# Editing a nanobody against a halobacterial metal-dependent hydrolase

Our target is a metal-dependent hydrolase from Halobacteria, possibly a single domain of the full protein: MRFTLLGTGDVLGVPPPFQTLADANAAARRRRCGALIETETTTLLLDVPPEFRDGIRQADVGSVDAAFVTHWHHDHVGGIDDLALTARFLDIPLYLTATAQDRFAQEKPYLTDSVAIRNLMHGEPVTVGDIEITPIPVAHDRPECDTLAFRLETGTETMVYAPDFENWCPDMPGGKMYTNADLAVLEATPAIAPELLSSDVPTPDPVTKAAASRTVLTHLNEYMLGKSTATLEAMAAEEGYELGEDFASYTA

Our starting binder is a nanobody of 120 residues: QVQLQESGGGLVQAGGSLRLSCAASGSIYSIKLMGWYRQAPGKQRELVAHSLSSGTTVYADSVKGRFTISRDNAKNTVYLQMNSLKPEDTAVYYCNALIRDRNNTIDNYWGQGTQVTVSS

Here is the predicted structure of the unmutated complex.
């Protein structure tokens, strides 16, 4: 599997839209989070960020076999109109939880005939081509596990995508669903700025123990952290991690 | 294809010095990071030092002030100068690199390891 990051920024993107707070790191650029997963036969889209249209054009893919959404927040679904309007011509199913389906129907009723909606259930795998995708609930801002990580498996490799996560869900059965990955792409906050985590979320075991042989950090903002890209790279490297880059690809 | 080749390991008495070298060869567009890990028998592999492309160096607390990492970018080579060696530094030392190819794929590479033995 090849993992391509379409964006590595937080909800604001990098730099933030208003100039007032942009002086700390004028060179840093990050789009909102999304990813492509590729095998020889299968291409998946994980999240549909506001930059989706431009980002997918830059990634130079012909199509995707399916799209999956971690949760219904603007930075993860802001491009869904562009996807859905194209999906009717390309037969691209959109996988959503029941909660995300309700939000889609409420906010986007004009798209109901444009895209095939498929159901995601916590812990229940979905197979697309040669990839098995298991949605795993995680804690995001609160102990309620309303956000997904994706565990992606082939016959030879396991990868995890958790772009927006503060801790593993304490009530999640089968803790192995978070572990034994060859590559994990994880939110940076637990690893490099744990002081920013909600006090209501149990402090995670260090991301290294939960993740994989290789860990790439995402969902970060140099401006909001008050640190240069070089400083964040050094902090990640101290923990044995990599700092994710927009449009970089990663293999196990 | 990228290959990492370590050299400079061996046996040394406590308080002595060694210099490790690691050369990267093959399909290299740029090197983001080169560094060293070590693994003692029965222990997990641990970070020793990193040299980042920014010029930043990172050291484990256990080696700060005794070990120095440096790079020769023209040769795609990293060095580890190990001074004031202790028996606790006895391990297999592995070269590590994060290397970007022409397709913007960033992969993690490991050498085969070189034995360092510090006798008391």
């Amino acid at each position: 599997m090849r993992f391509t990051l379409l964006g590595t920024g937080d909800v604001l993107g990098v730099p933030p839209p208003f100039q007032t707070l942009a002086d700390a790191n004028a060179a840093a650029r990050r789009r909102r989070c999304g990813a492509l997963i590729e095998t020889e036969t299968t291409t998946l889209l994980l999240d549909v960020p506001p930059e989706f249209r431009d980002g997918i054009r830059q990634a130079d893919v012909g199509s995707v076999d399916a799209a999956f959404v971690t949760h219904w927040h603007h930075d993860h679904v802001g491009g869904i109109d562009d996807l859905a309007l194209t999906a009717r011509f390309l037969d691209i199913p959109l996988y959503l939880t029941a909660t995300a389906q309700d939000r889609f129907a409420q906010e986007k009723p004009y798209l109901t005939d444009s895209v095939a909606i498929r159901n995601l259930m916590h812990g229940e795998p979905v197979t697309v081509g040669d990839i098995e995708i298991t949605p795993i609930p995680v804690a995001h801002d609160r102990p309620e596990c309303d956000t997904l990580a994706f565990r992606l498996e082939t016959g030879t490799e396991t990868m995890v995508y958790a772009p927006d996560f503060e801790n593993w869900c304490p009530d999640m059965p089968g803790g192995k669903m978070y572990t034994n990955a060859d590559l994990a792409v994880l939110e940076a906050t637990p690893a490099i700025a744990p002081e920013l985590l909600s006090s209501d979320v149990p402090t995670p075991d260090p991301v290294t123990k939960a993740a994989a042989s290789r860990t790439v950090l995402t969902h970060l903002n140099e401006y909001m952290l008050g640190k240069s890209t070089a400083t964040l790279e050094a902090m990640a490297a101290e923990e044995g991690y990599e700092l994710g880059e927009d449009f970089a690809s990663y293999t196990a | 294809q990228v290959q990492l080749q370590e050299s400079g390991g061996g046996l040394v008495q406590a308080g002595g010095s060694l210099r490790l070298s690691c050369a990267a060869s093959g399909s290299i567009y740029s090197i983001k990071l080169m560094g060293w890990y070590r693994q003692a028998p029965g222990k997990q592999r641990e970070l020793v030092a990193h040299s980042l492309s920014s010029g930043t160096t990172v050291y484990a607390d256990s080696v700060k002030g005794r070990f120095t990492i440096s790079r020769d970018n023209a040769k795609n080579t990293v060095y580890l100068q190990m001074n004031s060696l202790k028996p606790e530094d006895t391990a297999v030392y592995y070269c590590n690199a994060l290397i970007r190819d022409r397709n913007n794929t960033i992969d993690n590479y490991w050498g085969q390891g070189t034995q360092v033995t510090v006798s008391s």

We number residues sequentially along each chain, without an antibody numbering scheme. Every structure and every change in binding here comes from computer prediction, and nothing has been measured at the bench.

The site lies toward the target's C-terminus. A helix presents the small side chains of A230, A234 and A237 alongside the acidic E233 and E238. An acidic loop carrying E242, E245 and D246 leads into a strand running from F247 to Y250, with R2 and R214 on other strands nearby.

In the starting model, the binder's CDR2 residues H50, L52 and V58 cover the helix, helped by framework L47. Binder L98 rests on target E242, while binder K32 and R100 form salt bridges with target E245. CDR3 residues N104 to N108 run along the target's strand and past its R214. Each variant is built from the running best and compared with it, beginning with this design.

## V58→T and N104→P

Taken together, V58→T and N104→P appear to disfavor binding strongly. The variant cannot be placed on the target with confidence, so we can only reason from the old contacts. Binder V58, in CDR2, lies against target A234 and E238, and threonine swaps one of its methyl groups for a hydroxyl. Binder N104, in CDR3, hydrogen bonds to the backbone of target F247 and pairs backbone to backbone with S249.

Proline has neither a side-chain amide nor a backbone NH, and it restricts the loop's shape. That makes it a plausible culprit, but we cannot separate the two edits. Neither is kept.

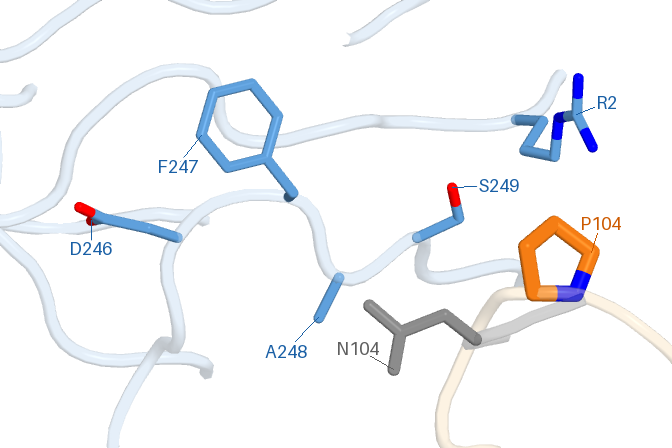
N104→P, laid onto the earlier design's pose near target R2 and D246 to S249, with the old side chain gray, the new one orange and target residues blue. In every panel, a dashed line is a polar contact in that particular model; the text counts only contacts that most of the models share.

## I106→H

Next we look at I106→H, and the predicted call is a large reduction in binding. Binder I106 sits in CDR3 against target A248 and Y250, and its backbone hydrogen bonds to R214 and S249. Histidine keeps all of these contacts. The losses come elsewhere: binder R100 gives up its salt bridge with target E245, L52 leaves A234, and H50 loses its hydrogen bond to the backbone of A237.

We might infer that a flat, polar ring fits this spot less well than a branched hydrocarbon, and unsettles the rest of the interface. Isoleucine stays.

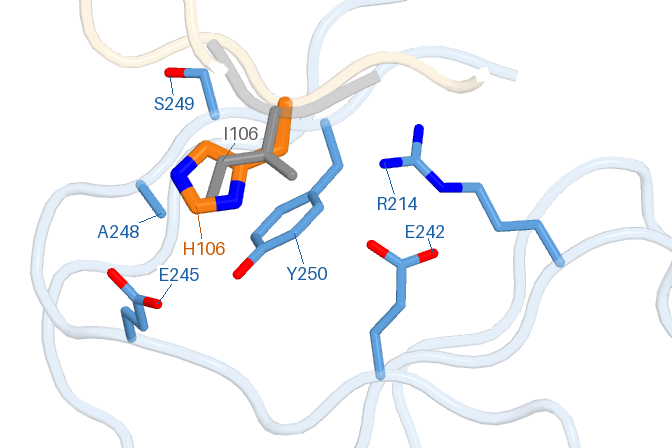
I106→H among target R214, E242, E245, A248, S249 and Y250.

## N104→E

If N104→E goes ahead, the running best is expected to remain by far the better binder. Glutamate preserves the backbone pairing with target S249 but loses the hydrogen bond to the backbone of F247. Binder H50 also loses its bond to target A237, and N108 slips off R214.

An asparagine amide can donate a hydrogen bond to a backbone carbonyl, which neither a charged glutamate nor the earlier proline can do. Glutamate also brings negative charge toward an already acidic stretch. The likely lesson is that this position benefits from a neutral donor, and N104 remains.

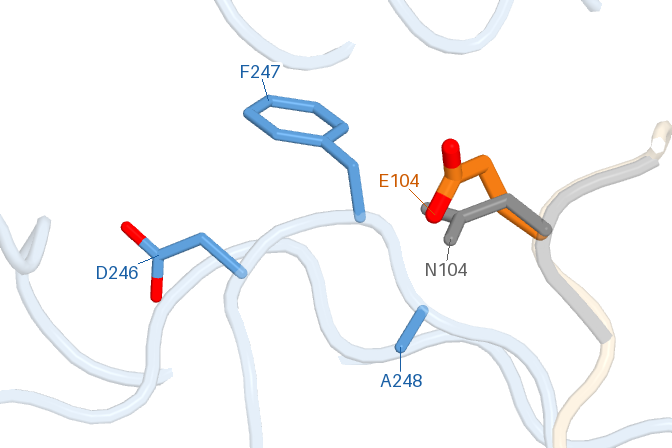
N104→E beside target D246, F247 and A248.

## L52→E and V58→K

When L52→E and V58→K are modeled together, the complex is destabilized. Binder L52 originally spans target E233, A234 and A237, whereas glutamate reaches only A234. At binder position 58, lysine trades valine's packing on A234 and E238 for a salt bridge with E238 and a hydrogen bond to its backbone. The H50 bond to target A237 and the N108 contact with R214 disappear too.

The new salt bridge does not rescue the pair. Probably this alanine-rich face prefers nonpolar cover, and E52 may also be repelled by target E233, though neither edit is tested alone. We keep leucine and valine.

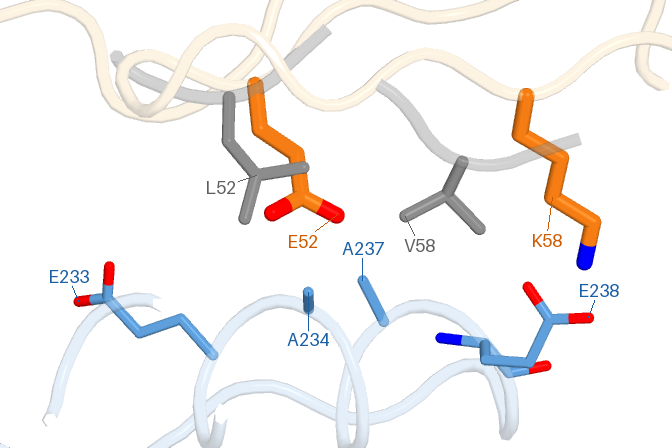
L52→E and V58→K facing target E233, A234, A237 and E238.

## T56→I

On its own, T56→I appears to favor binding. Binder T56, in CDR2, only grazes target A234. Isoleucine is branched in the same way but longer and wholly nonpolar, and it settles against both A230 and A234. Alanines leave room on a helix surface, and the larger side chain plausibly fills it.

The predicted gain comes even though binder H50 and D107 lose their hydrogen bonds to the backbones of target A237 and T251, and N108 loses its packing on R214. So the H50 and N108 losses we saw earlier are unlikely to explain those outcomes by themselves. The I56 variant becomes the running best.

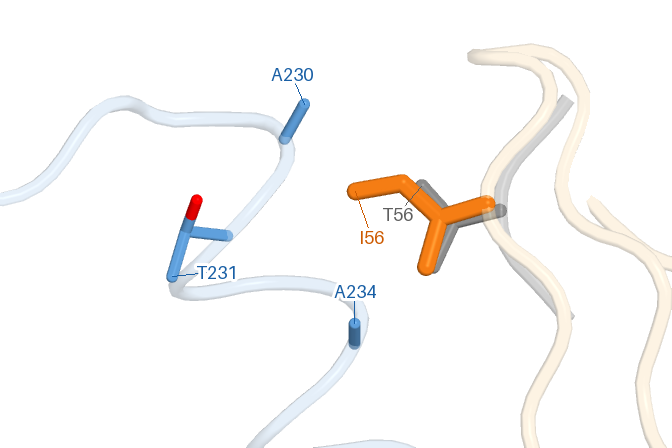
T56→I next to target A230, T231 and A234.

## N103→K

For N103→K, the prediction is reduced binding. The backbone of binder N103, in CDR3, hydrogen bonds to target R2. With lysine, that bond is gone and only a glancing contact remains. Lysine puts a positive charge near an arginine, so repulsion may be moving the loop away. A side chain can matter even where the backbone makes the contact, and we retain N103.

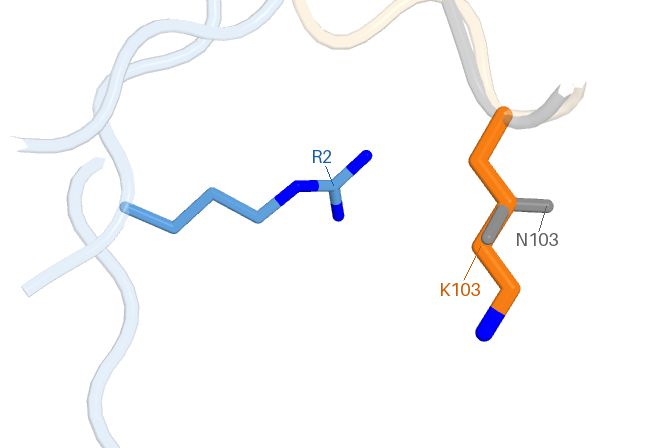
N103→K near target R2.

## R100→E

Should we make R100→E, we expect it to fall far short of the running best. Binder R100, in CDR3, forms a salt bridge with target E245, and after the charge reversal no reliable model of the complex emerges. The natural inference is that we have replaced an attraction with a repulsion at the acidic loop. Arginine stays.

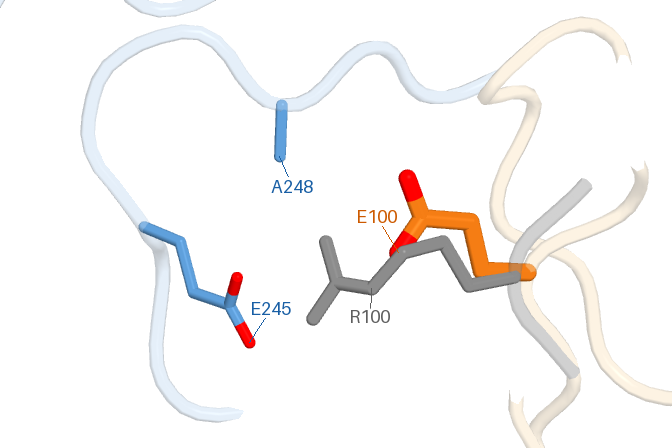
R100→E, laid onto the earlier design's pose, with target E245 and A248.

## S54→R

Modeling S54→R gives a greatly destabilized complex. Binder S54, in CDR2, just brushes target A230. Arginine could in principle pair with target E233, but it finds no lasting partner, and binder I56 loses its packing on A234. Perhaps the bulky side chain disturbs how the loop sits on the helix, although the contacts hardly account for so large an effect. We keep serine.

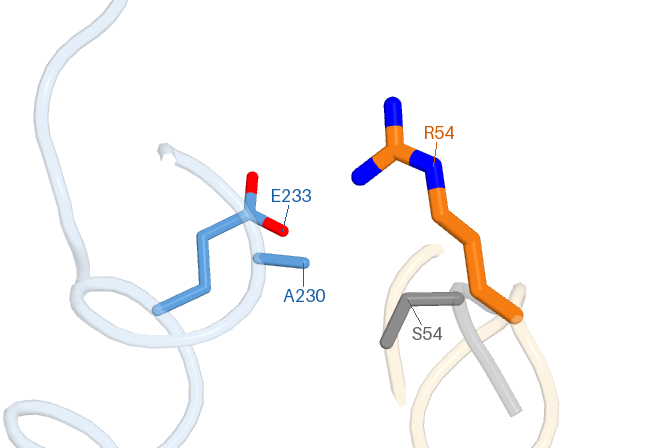
S54→R near target A230 and E233.

## T105→I

By itself, T105→I appears to disfavor binding. Binder T105, in CDR3, lies against target S249. Isoleucine holds that contact and reaches target R2 as well, while binder N104 gains packing on A248.

Added contact thus comes with weaker predicted binding, and the contacts do not tell us why. One possibility is that the polar surroundings of S249 and R2 suit threonine's hydroxyl, unlike the alanine patch where the same substitution helped. T105 remains.

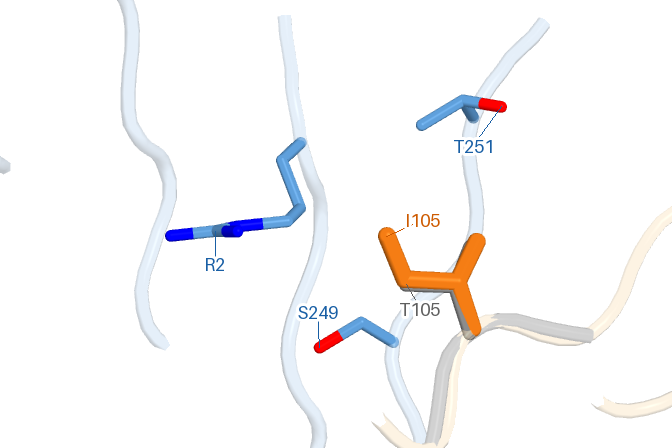
T105→I with target R2, S249 and T251.

## I56→P and V58→P

Now we take I56→P with V58→P, and the predicted call is weaker binding. At binder position 56, proline keeps target A234 but no longer reaches A230. At 58, valine's packing on A234 and E238 dwindles to a light touch on A234. Binder H50 regains its bond to the backbone of target A237, which is not enough to compensate.

The compact rings cover less of the helix and may also strain the CDR2 backbone. We cannot divide the cost between them, and neither goes forward.

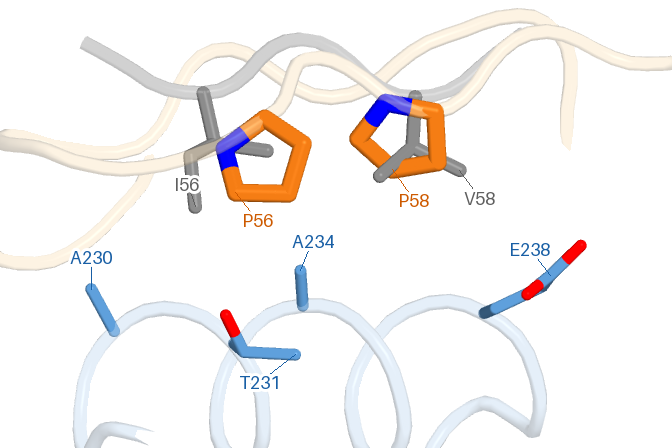
I56→P and V58→P opposite target A230, T231, A234 and E238.

## N108→Q

If we adopt N108→Q, the running best is predicted to be outperformed. By this point, binder N108 in CDR3 makes only marginal contact with target R214. Glutamine packs against it, and the hydrogen bonds from binder H50 and D107 to the backbones of target A237 and T251 return.

Glutamine offers the same neutral amide on a chain one carbon longer, so extra reach is the likely benefit. Q108 joins I56 in the running best.

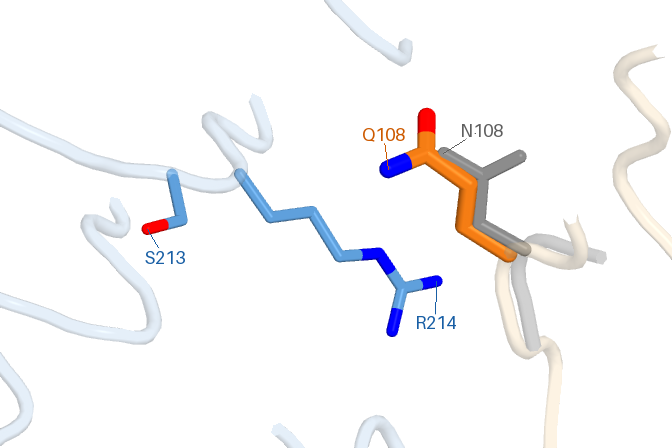
N108→Q beside target S213 and R214.

## R100→E again

When R100→E is modeled in this new background, the complex is severely destabilized. This time we have a structure to inspect, and binder E100 sits close to target E245, negative against negative, where the salt bridge used to be. Binder K32 also loses a salt bridge it had been making with target E233, and N104 loses its bond to the backbone of F247.

This supports our earlier inference about repulsion and suggests that the disturbance spreads to other contacts. R100 is retained.

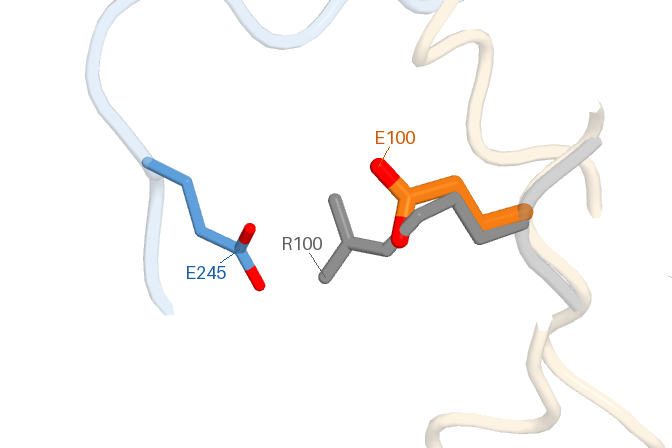
R100→E facing target E245.

## H50→M and D107→Y

As a pair, H50→M and D107→Y appear to favor binding. Binder H50 packs on target A237 and hydrogen bonds to its backbone, while methionine makes no persistent target contact. Binder D107 has a salt bridge with target R214 and hydrogen bonds to T251, while tyrosine only skims those residues. Elsewhere, binder K32 loses its salt bridge with target E233 and gains a hydrogen bond to the backbone of L243, and N104 gains packing on A248.

The edited positions both lose contacts, so their direct interactions do not explain the gain. The binder may be seating itself a little differently, but we cannot credit either edit alone. Both enter the running best.

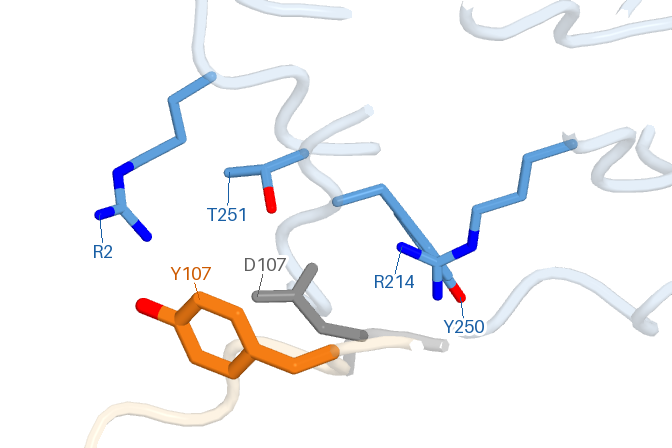
D107→Y among target R2, R214, Y250 and T251.

## Y107→W

Turning to Y107→W, we get a prediction of essentially unchanged binding. Where binder Y107 lightly touches target R214 and T251, the larger tryptophan ring packs on T251. That contact with the target's last residue seems to be worth little, and tyrosine stays.

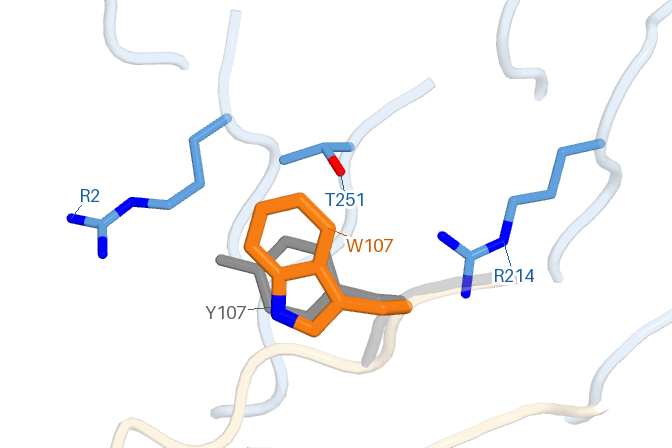
Y107→W with target R2, R214 and T251.

## Y107→N

If Y107→N goes ahead, we expect it roughly to match the running best. Asparagine grazes target R214 and T251 much as tyrosine does. Binder I106 picks up packing on target A248 as N104 loses it.

A small amide and large aromatic rings fare alike here, which suggests that this side chain contributes little directly. It does not tell us whether removing aspartate or introducing M50 produced the earlier gain. We keep Y107.

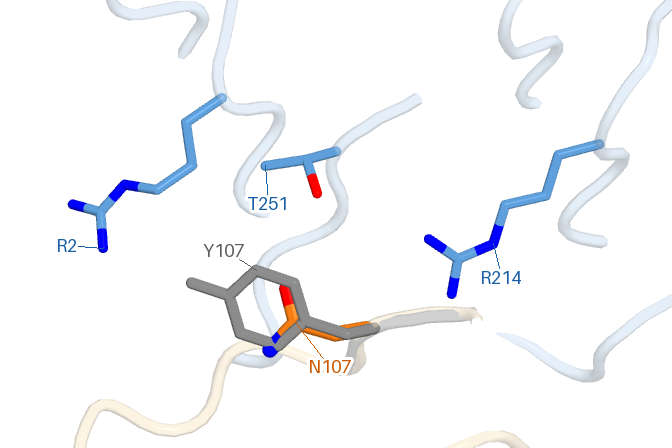
Y107→N with target R2, R214 and T251.

## The resulting design

The best design overall carries H50→M, T56→I, D107→Y and N108→Q. Its interface is modeled with confidence, and it is predicted to bind far better than the starting nanobody.

Here is its sequence: QVQLQESGGGLVQAGGSLRLSCAASGSIYSIKLMGWYRQAPGKQRELVAMSLSSGITVYADSVKGRFTISRDNAKNTVYLQMNSLKPEDTAVYYCNALIRDRNNTIYQYWGQGTQVTVSS

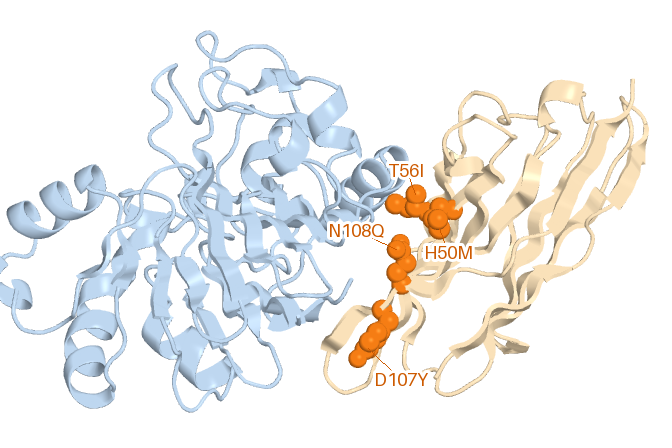
The whole final complex, with the target pale blue, the binder pale orange and the side chains that differ from the start as orange spheres.

## What this target wants from a binder

On the target's helix, the predictions favor nonpolar cover: binder L52, I56 and V58 over A230, E233, A234 and E238, supported by L47. Isoleucine at 56 is the best evidence, because it was tested alone. The charged pair at 52 and 58, the proline pair at 56 and 58, and arginine in place of the small S54 are all disfavored.

At the acidic loop, they favor positive charge. Binder K32 and R100 both pair with target E245, beside L98 on E242, and glutamate at 100 is strongly disfavored in both backgrounds tried.

Along the target's strand, they favor a CDR3 that pairs with the backbone of S249, with a neutral hydrogen-bond donor at 104, threonine at 105 and a branched hydrophobic side chain at 106. Binder N103 suits target R2, and Q108 has the length to reach R214. The edits to avoid here are lysine at 103, glutamate and probably proline at 104, isoleucine at 105 and histidine at 106.

The predictions leave more freedom at binder position 107, where tyrosine, tryptophan and asparagine do about equally well, and the best design manages without the original polar contacts of H50 and D107.